Tuning a minibinder against a VOC domain protein

The target is a VOC domain-containing protein from Verrucomicrobiae.

Target sequence: MQEFNHVGIPTTFEREGETYLEDAKLYITDFANHPYKIEWLRFEEDSPMPEILKTTAHVAYMVDDLEKAMEGKQTLLEPFEPMEGLRVAFILDDGAPVEFMQEI

Starting binder, 72 residues: REEFYKSLIEYLFRKFDISKLVMIESGDRVSFLIVFKNKKGDPVAGFVAEPANNEEKIREKLLEILDRVPRR

The predicted pose of the binder on its target:
Amino acid sequence: MQEFNHVGIPTTFEREGETYLEDAKLYITDFANHPYKIEWLRFEEDSPMPEILKTTAHVAYMVDDLEKAMEGKQTLLEPFEPMEGLRVAFILDDGAPVEFMQEI
Amino acid sequence: REEFYKSLIEYLFRKFDISKLVMIESGDRVSFLIVFKNKKGDPVAGFVAEPANNEEKIREKLLEILDRVPRR
């Protein structure tokens, strides 16, 4: 099962309601209450995240099995846990970043 | 603590064909991004973050990622 979750868009503008992800040096907004499911991503200059994520919008999907969703795909970022209860990974689809997210 | 991470980084570069490693310390936490080529030769990144004093967990997570990397 793959279910669309959000679109992540890099930005340099501060917004109200940002949550800080210290490990990634990244501020995010709450996509769940956004009318178009946009998650704004404001990266700090020294964020360790891959550069393509800082410059390119990505689509994100919830999946039942992260490893299965990634099979046969070009991996950008191997699975990790950005927060408790959630595993995510990124692939490249013809150069476009796509995020898969698995609740655990 | 700084000596542990320097020794670990030296070991990883000696044992694995790693293209890039970024280490960020922030407060009581440390983060690593490593870039390597998988067995197919594709560039791939892996990310680890843990409390900086949990050295064994950091080592464990880094080695789990690197299990997919060709050794030198």

Every structure and outcome here is computed, and none has been confirmed by experiment.

Q: On the binder's strands, S31 hydrogen-bonds to the backbone of target D23, L33 rests on target P48 and P50, and F47 nestles among target D23, P48, M49 and F80. Would S31N/L33Y/F47G strengthen predicted binding?

A: No, it weakens sharply, leaving no reliable binding position. Glycine removes a ring that meets a largely greasy patch, a likely cost, though the other swaps may contribute. The starting binder remains the working design.

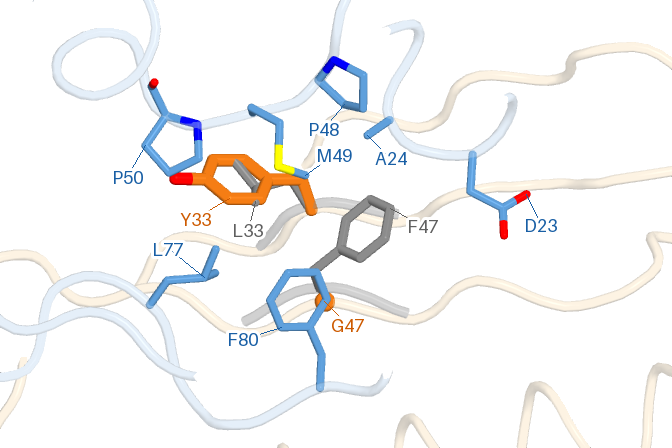
F47G and L33Y overlaid on the earlier pose near target P48, M49 and P50, with old side chains gray, new ones orange and target residues blue. Throughout, dashed lines are the polar contacts of just the one model drawn; the text counts only contacts that most of the models share.

Q: Binder A45 pairs its backbone with target L76 and E78 and touches target L77, while R68, on the second helix, forms a salt bridge with that glutamate. How does A45F/F47L/R68F affect modelled recognition?

A: Recognition suffers badly, and no convincing complex forms. Phenylalanine cannot make the salt bridge, and leucine may cover the target less well than the ring it replaces.

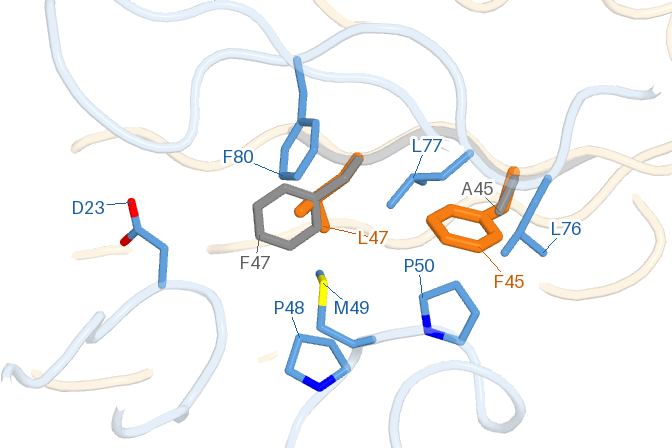
A45F and F47L overlaid on the earlier pose near target M49, L77 and F80.

Q: Binder S26 hydrogen-bonds to target E22, and binder R29 forms a salt bridge with target D23. True or false: S26D/R29E/F47E costs predicted binding.

A: True, the loss is large and the binder's placement becomes uncertain. All three new side chains are acidic and would lie near acidic target residues, so repulsion is a plausible cause.

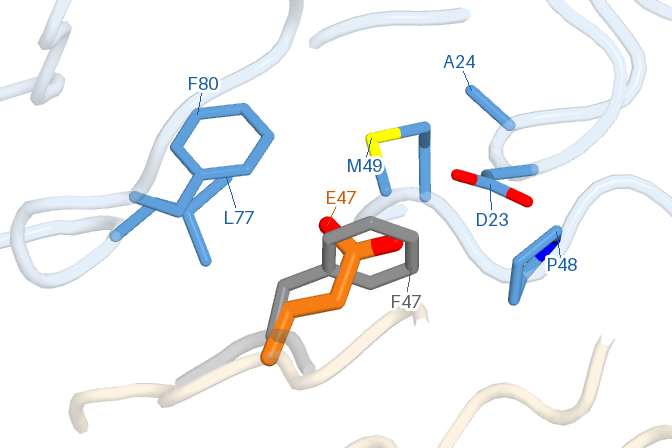
F47E overlaid on the earlier pose near target D23, M49 and F80.

Q: On the binder's first strand, V22 touches target P48, and I24 touches target K25 and P48. On the third, V44 lies against target T75 and E78. Is V22I/I24V/V44T predicted to bind more strongly?

A: Yes, it appears to, and it becomes the working design. All three positions keep their partners, and T44 adds a hydrogen bond to target E78. Binder P43 gains a backbone hydrogen bond to target Q74, while binder A45 loses touch with target L77. Threonine offers valine's branched shape plus a hydroxyl, which may explain the gain, although its share cannot be separated.

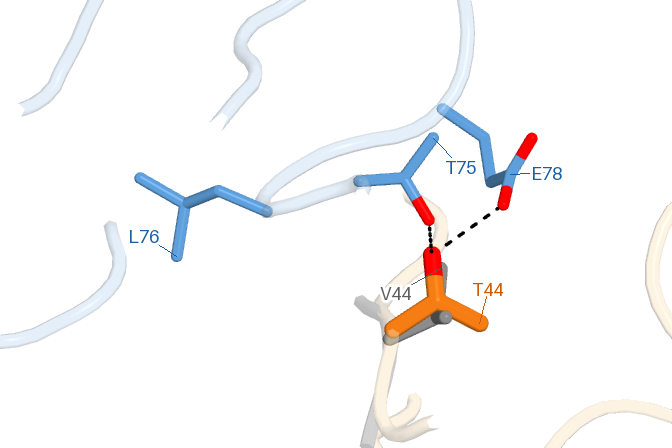
V44T beside target T75, L76 and E78.

Q: Binder V24 now sits against target K25 and P48, with S26 bonded to target E22 and F47 against target D23, M49 and F80. Is the computed effect of V24L/S26M/F47Y on affinity positive, negative or null?

A: Strongly negative, with no dependable docking. Methionine lacks serine's hydrogen-bonding hydroxyl, and tyrosine adds a polar tip that may not fit the patch.

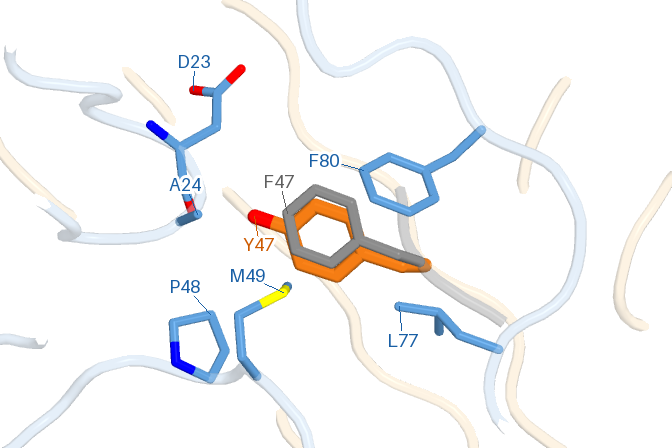
F47Y overlaid on the earlier pose near target D23, M49 and F80.

Q: Binder P43 and A45 hold the target's Q74 to E78 stretch through backbone hydrogen bonds, and R68 pairs with target E78. Is P43I/A45H/R68H a predicted upgrade?

A: No, it is a sideways move and is not kept. H45 preserves the backbone pairing, touches target P50, L76 and L77, and adds a hydrogen bond to the L76 backbone. Binder F36, K40 and D42 also pick up contacts. However, I43 only grazes target T75, and H68 makes no lasting contact. Gains and losses may cancel.

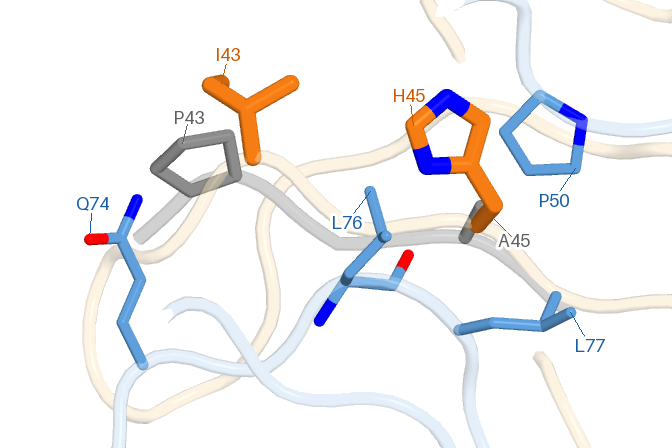
A45H and P43I near target P50, Q74, L76 and L77.

Q: Binder S31 bonds to the target's D23 backbone, L33 meets target P48 and P50, and G46 just brushes target L77 and E78. Would S31H/L33V/G46K tighten modelled binding?

A: No, it weakens greatly, and the binder finds no clear seat. Histidine and lysine may crowd positions held by very small residues, while valine may fall short of the target's prolines.

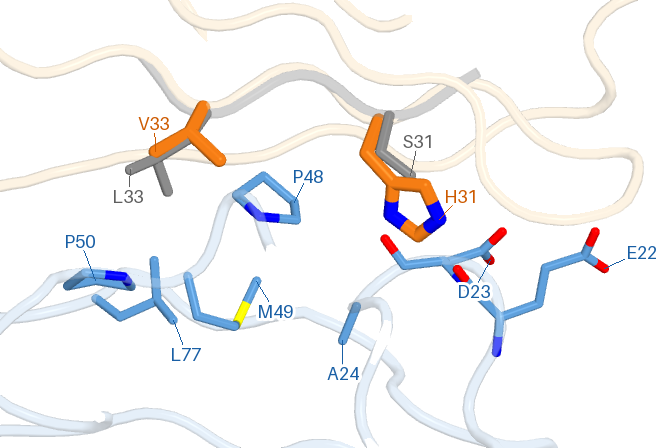
L33V and S31H overlaid on the earlier pose near target D23, P48 and P50.

Q: What does V24W/S31I/G46H do to predicted recognition, given that the old residues lie by target K25 and P48, D23, and L77 and E78, respectively?

A: Recognition falls steeply, with no trustworthy arrangement. Every swap adds bulk, and isoleucine also removes the hydroxyl available to the target backbone. Crowding is a reasonable guess.

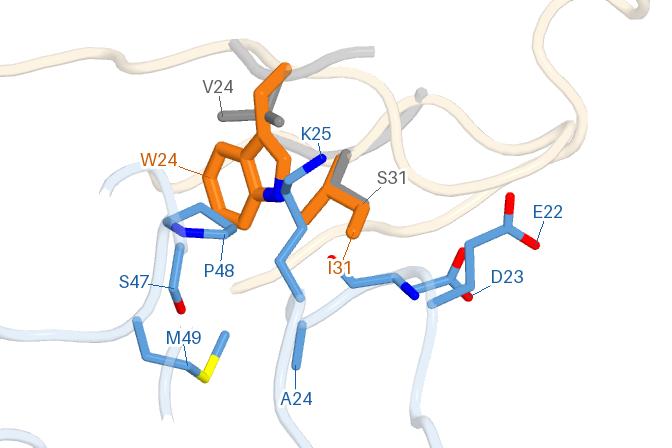
V24W and S31I overlaid on the earlier pose near target D23, K25 and P48.

Q: Binder S26, S31 and T44 hydrogen-bond to target E22, D23 and E78, respectively. True or false: S26Y/S31T/T44E gives up predicted binding.

A: True, a great deal, and the complex becomes doubtful. Tyrosine and threonine keep a hydroxyl but change the shape around it, and E44 would face another glutamate. Geometry and charge could both be at fault.

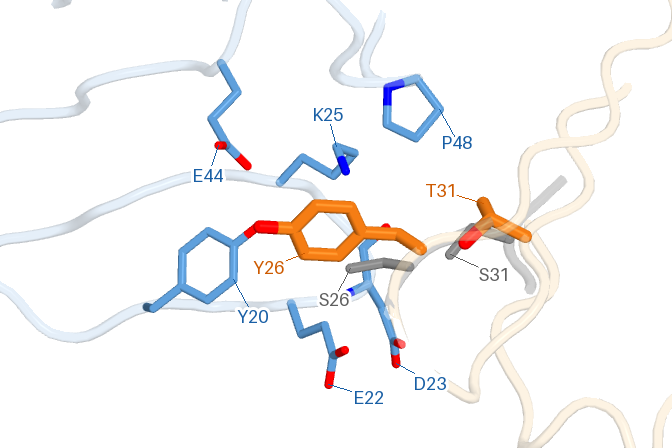
S26Y and S31T overlaid on the earlier pose near target E22, D23 and K25.

Q: Binder T44, A45 and R68 all engage target E78, through a hydrogen bond, backbone pairing and a salt bridge. Is T44D/A45L/R68K expected to bind more strongly?

A: No, it appears far weaker and has no settled position. Lysine keeps the positive charge, so suspicion falls more on aspartate repelling target E78, or on leucine fitting awkwardly.

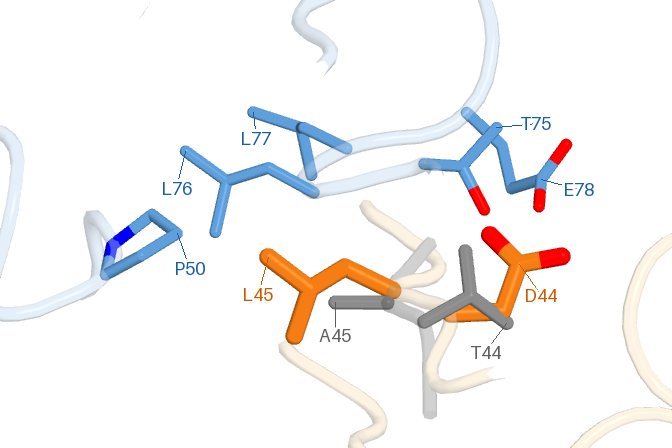
A45L and T44D overlaid on the earlier pose near target T75, L77 and E78.

Q: Binder K20 and L21, on the first strand, and N53, in a loop, have no lasting contact with the target. Is the predicted effect of K20E/L21I/N53G positive, negative or null?

A: Positive, and this variant becomes the working design. The new residues also stay off the target, though binder R68 now lies against target E78 as well as pairing with its charge. The contacts explain little. Isoleucine favors strands and glycine eases turns, so the binder's own fold may benefit.

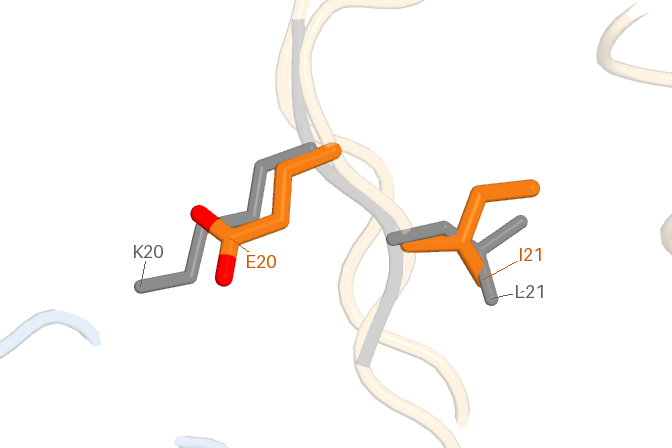
K20E and L21I, with no target residue near enough to draw.

Q: Binder S26 bonds to target E22, R68 pairs with target E78, and F36, on the second strand, has no regular target partner. Is S26Y/F36Q/R68H an upgrade in modelled binding?

A: No, it is a major downgrade without a credible complex. An earlier variant tolerated H68 in different company, so likelier causes are tyrosine's bulk or glutamine disturbing the binder's fold.

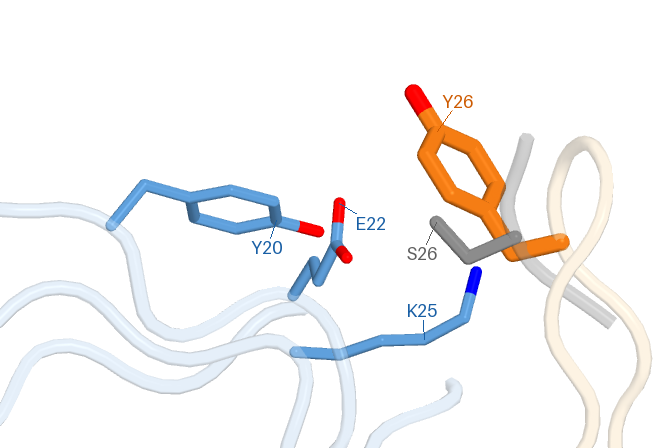
S26Y near target Y20, E22 and K25.

Q: Binder I22 touches target P48, R29 pairs with target D23, and F47 contacts both, along with target M49 and F80. Would I22K/R29M/F47E make predicted binding stronger?

A: No, it becomes much weaker, and the docking is unresolved. Two greasy contacts turn charged while a salt bridge loses its positive partner, and any of these could be costly.

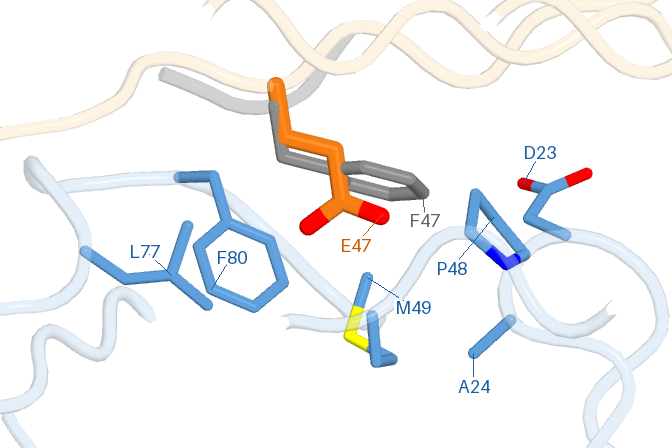
F47E overlaid on the earlier pose near target D23, P48, M49 and F80.

Q: Binder G27, in a loop, skims target E22, while F47 covers the patch around target M49 and R68 pairs with target E78. How does G27E/F47N/R68Y change computed recognition?

A: Recognition suffers heavily, and no binding position is convincing. Asparagine is probably too small and polar for the patch, glutamate may repel target E22, and tyrosine offers no positive charge.

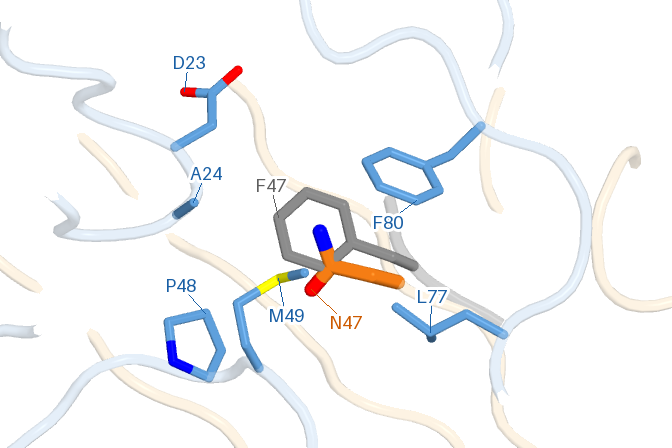
F47N near target D23, P48, M49 and F80.

Q: Binder P51, on the third strand, and N54, in a loop, stay clear of the target, whereas R68 forms its salt bridge with target E78. True or false: P51K/N54D/R68K costs predicted binding.

A: False; it gains binding and becomes the working design. K68 keeps both the salt bridge and the close contact, and K51 and D54 stay off the target. Binder R29 no longer rests against target D23 but retains their salt bridge. The contacts do not explain the gain, though they suggest lysine can do arginine's job here.

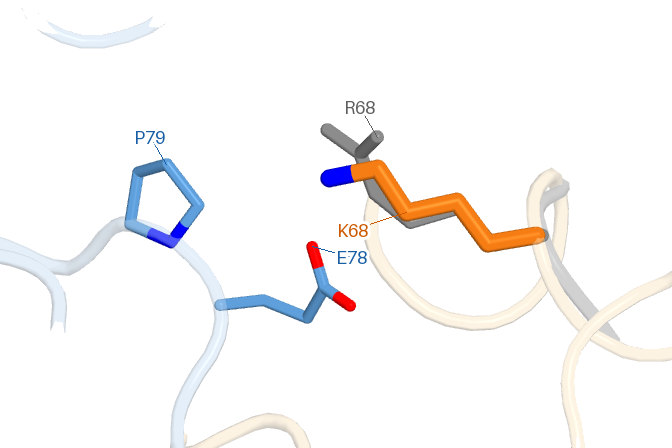
R68K beside target E78 and P79.

Q: Binder S31 and A45 hydrogen-bond to the target backbone, at D23 and at L76 and E78, and F47 lies against target M49 and its neighbors. Is S31D/A45L/F47E predicted to bind more strongly?

A: No, it appears far weaker, with no stable placement. Two new acids would sit close to target D23, probably repelling it, and the aromatic contact disappears.

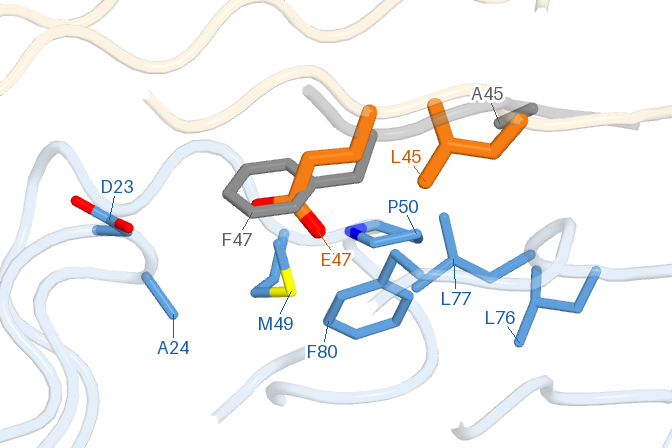
F47E and A45L overlaid on the earlier pose near target D23, M49 and L77.

Q: Binder R14, on the first helix, has no persistent target contact, while E25 and D42 lightly touch target K25 and Q74, respectively. Is the modelled effect of R14E/E25I/D42N positive, negative or null?

A: Negative, so it is not kept. E14 and I25 stay off the target, and N42 still grazes target Q74. Binder S26 gains a hydrogen bond to target K25 but fits less closely against target E22. Losing an acid near that lysine may matter, but the contacts give no clear cause.

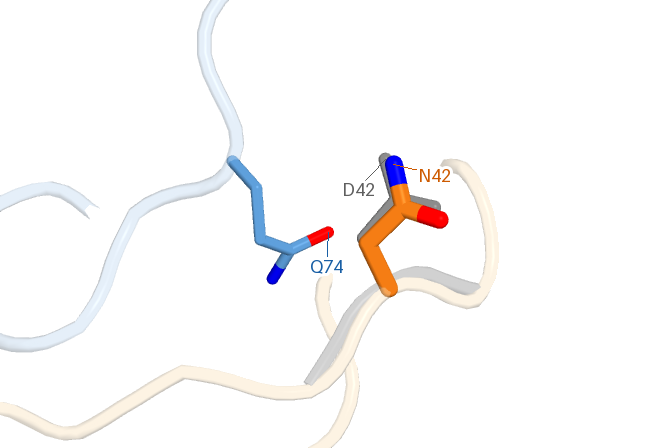
D42N beside target Q74.

Q: Binder D42 brushes target Q74, T44 touches target T75 and bonds to target E78, and A49 rests on target D23. Is D42R/T44V/A49E a predicted upgrade?

A: No, it is a large downgrade with no reliable pose. Valine gives up the hydrogen bond, but the starting binder docked with V44. A glutamate beside target D23 is the likelier problem, though R42 cannot be excluded.

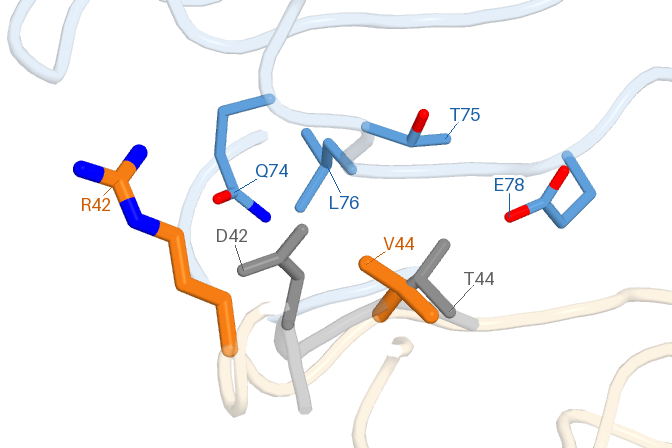
T44V and D42R overlaid on the earlier pose near target Q74, T75 and E78.

The best design carries V22I/I24V/V44T, K20E/L21I/N53G and P51K/N54D/R68K. It is predicted to bind far better than the starting binder, with a confidently modelled interface.

Final binder: REEFYKSLIEYLFRKFDISEIIMVESGDRVSFLIVFKNKKGDPTAGFVAEKAGDEEKIREKLLEILDKVPRR

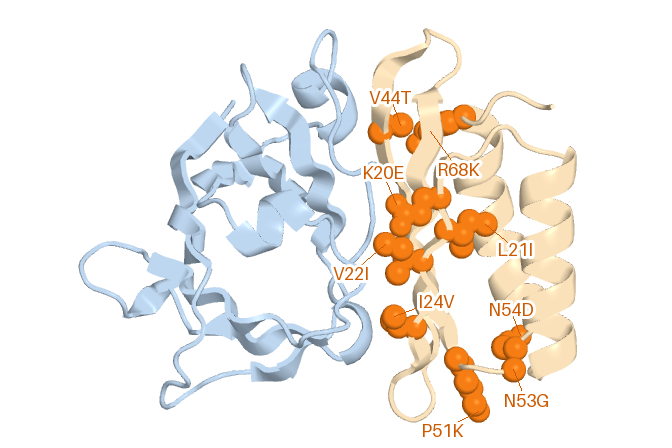
The final complex, with the target pale blue, the binder pale orange and changed side chains as orange spheres.

Because swaps always came in groups, the preferences at each position are inferences. The predictions favor phenylalanine at binder position 47, against target D23, P48, M49 and F80, since every variant replacing it fares much worse. Beside it, they favor moderate aliphatic side chains, with binder I22 and V24 on target P48 and binder L33 on target P50.

Around target E22 and D23, they favor small hydrogen-bonding serines at binder 26 and 31, arginine at 29 and a compact alanine at 49. Along target Q74 to E78, they favor backbone hydrogen bonds from binder 43 and 45, threonine at 44 and a positive side chain at 68. Alanine suits binder 45, and histidine there is tolerated in one combination.

The predictions argue against new acids facing target E22, D23 or E78, charges on the greasy patch, and extra bulk at binder 24, 26, 31 or 46. They favor conservative swaps at the interface and leave room for gains away from it.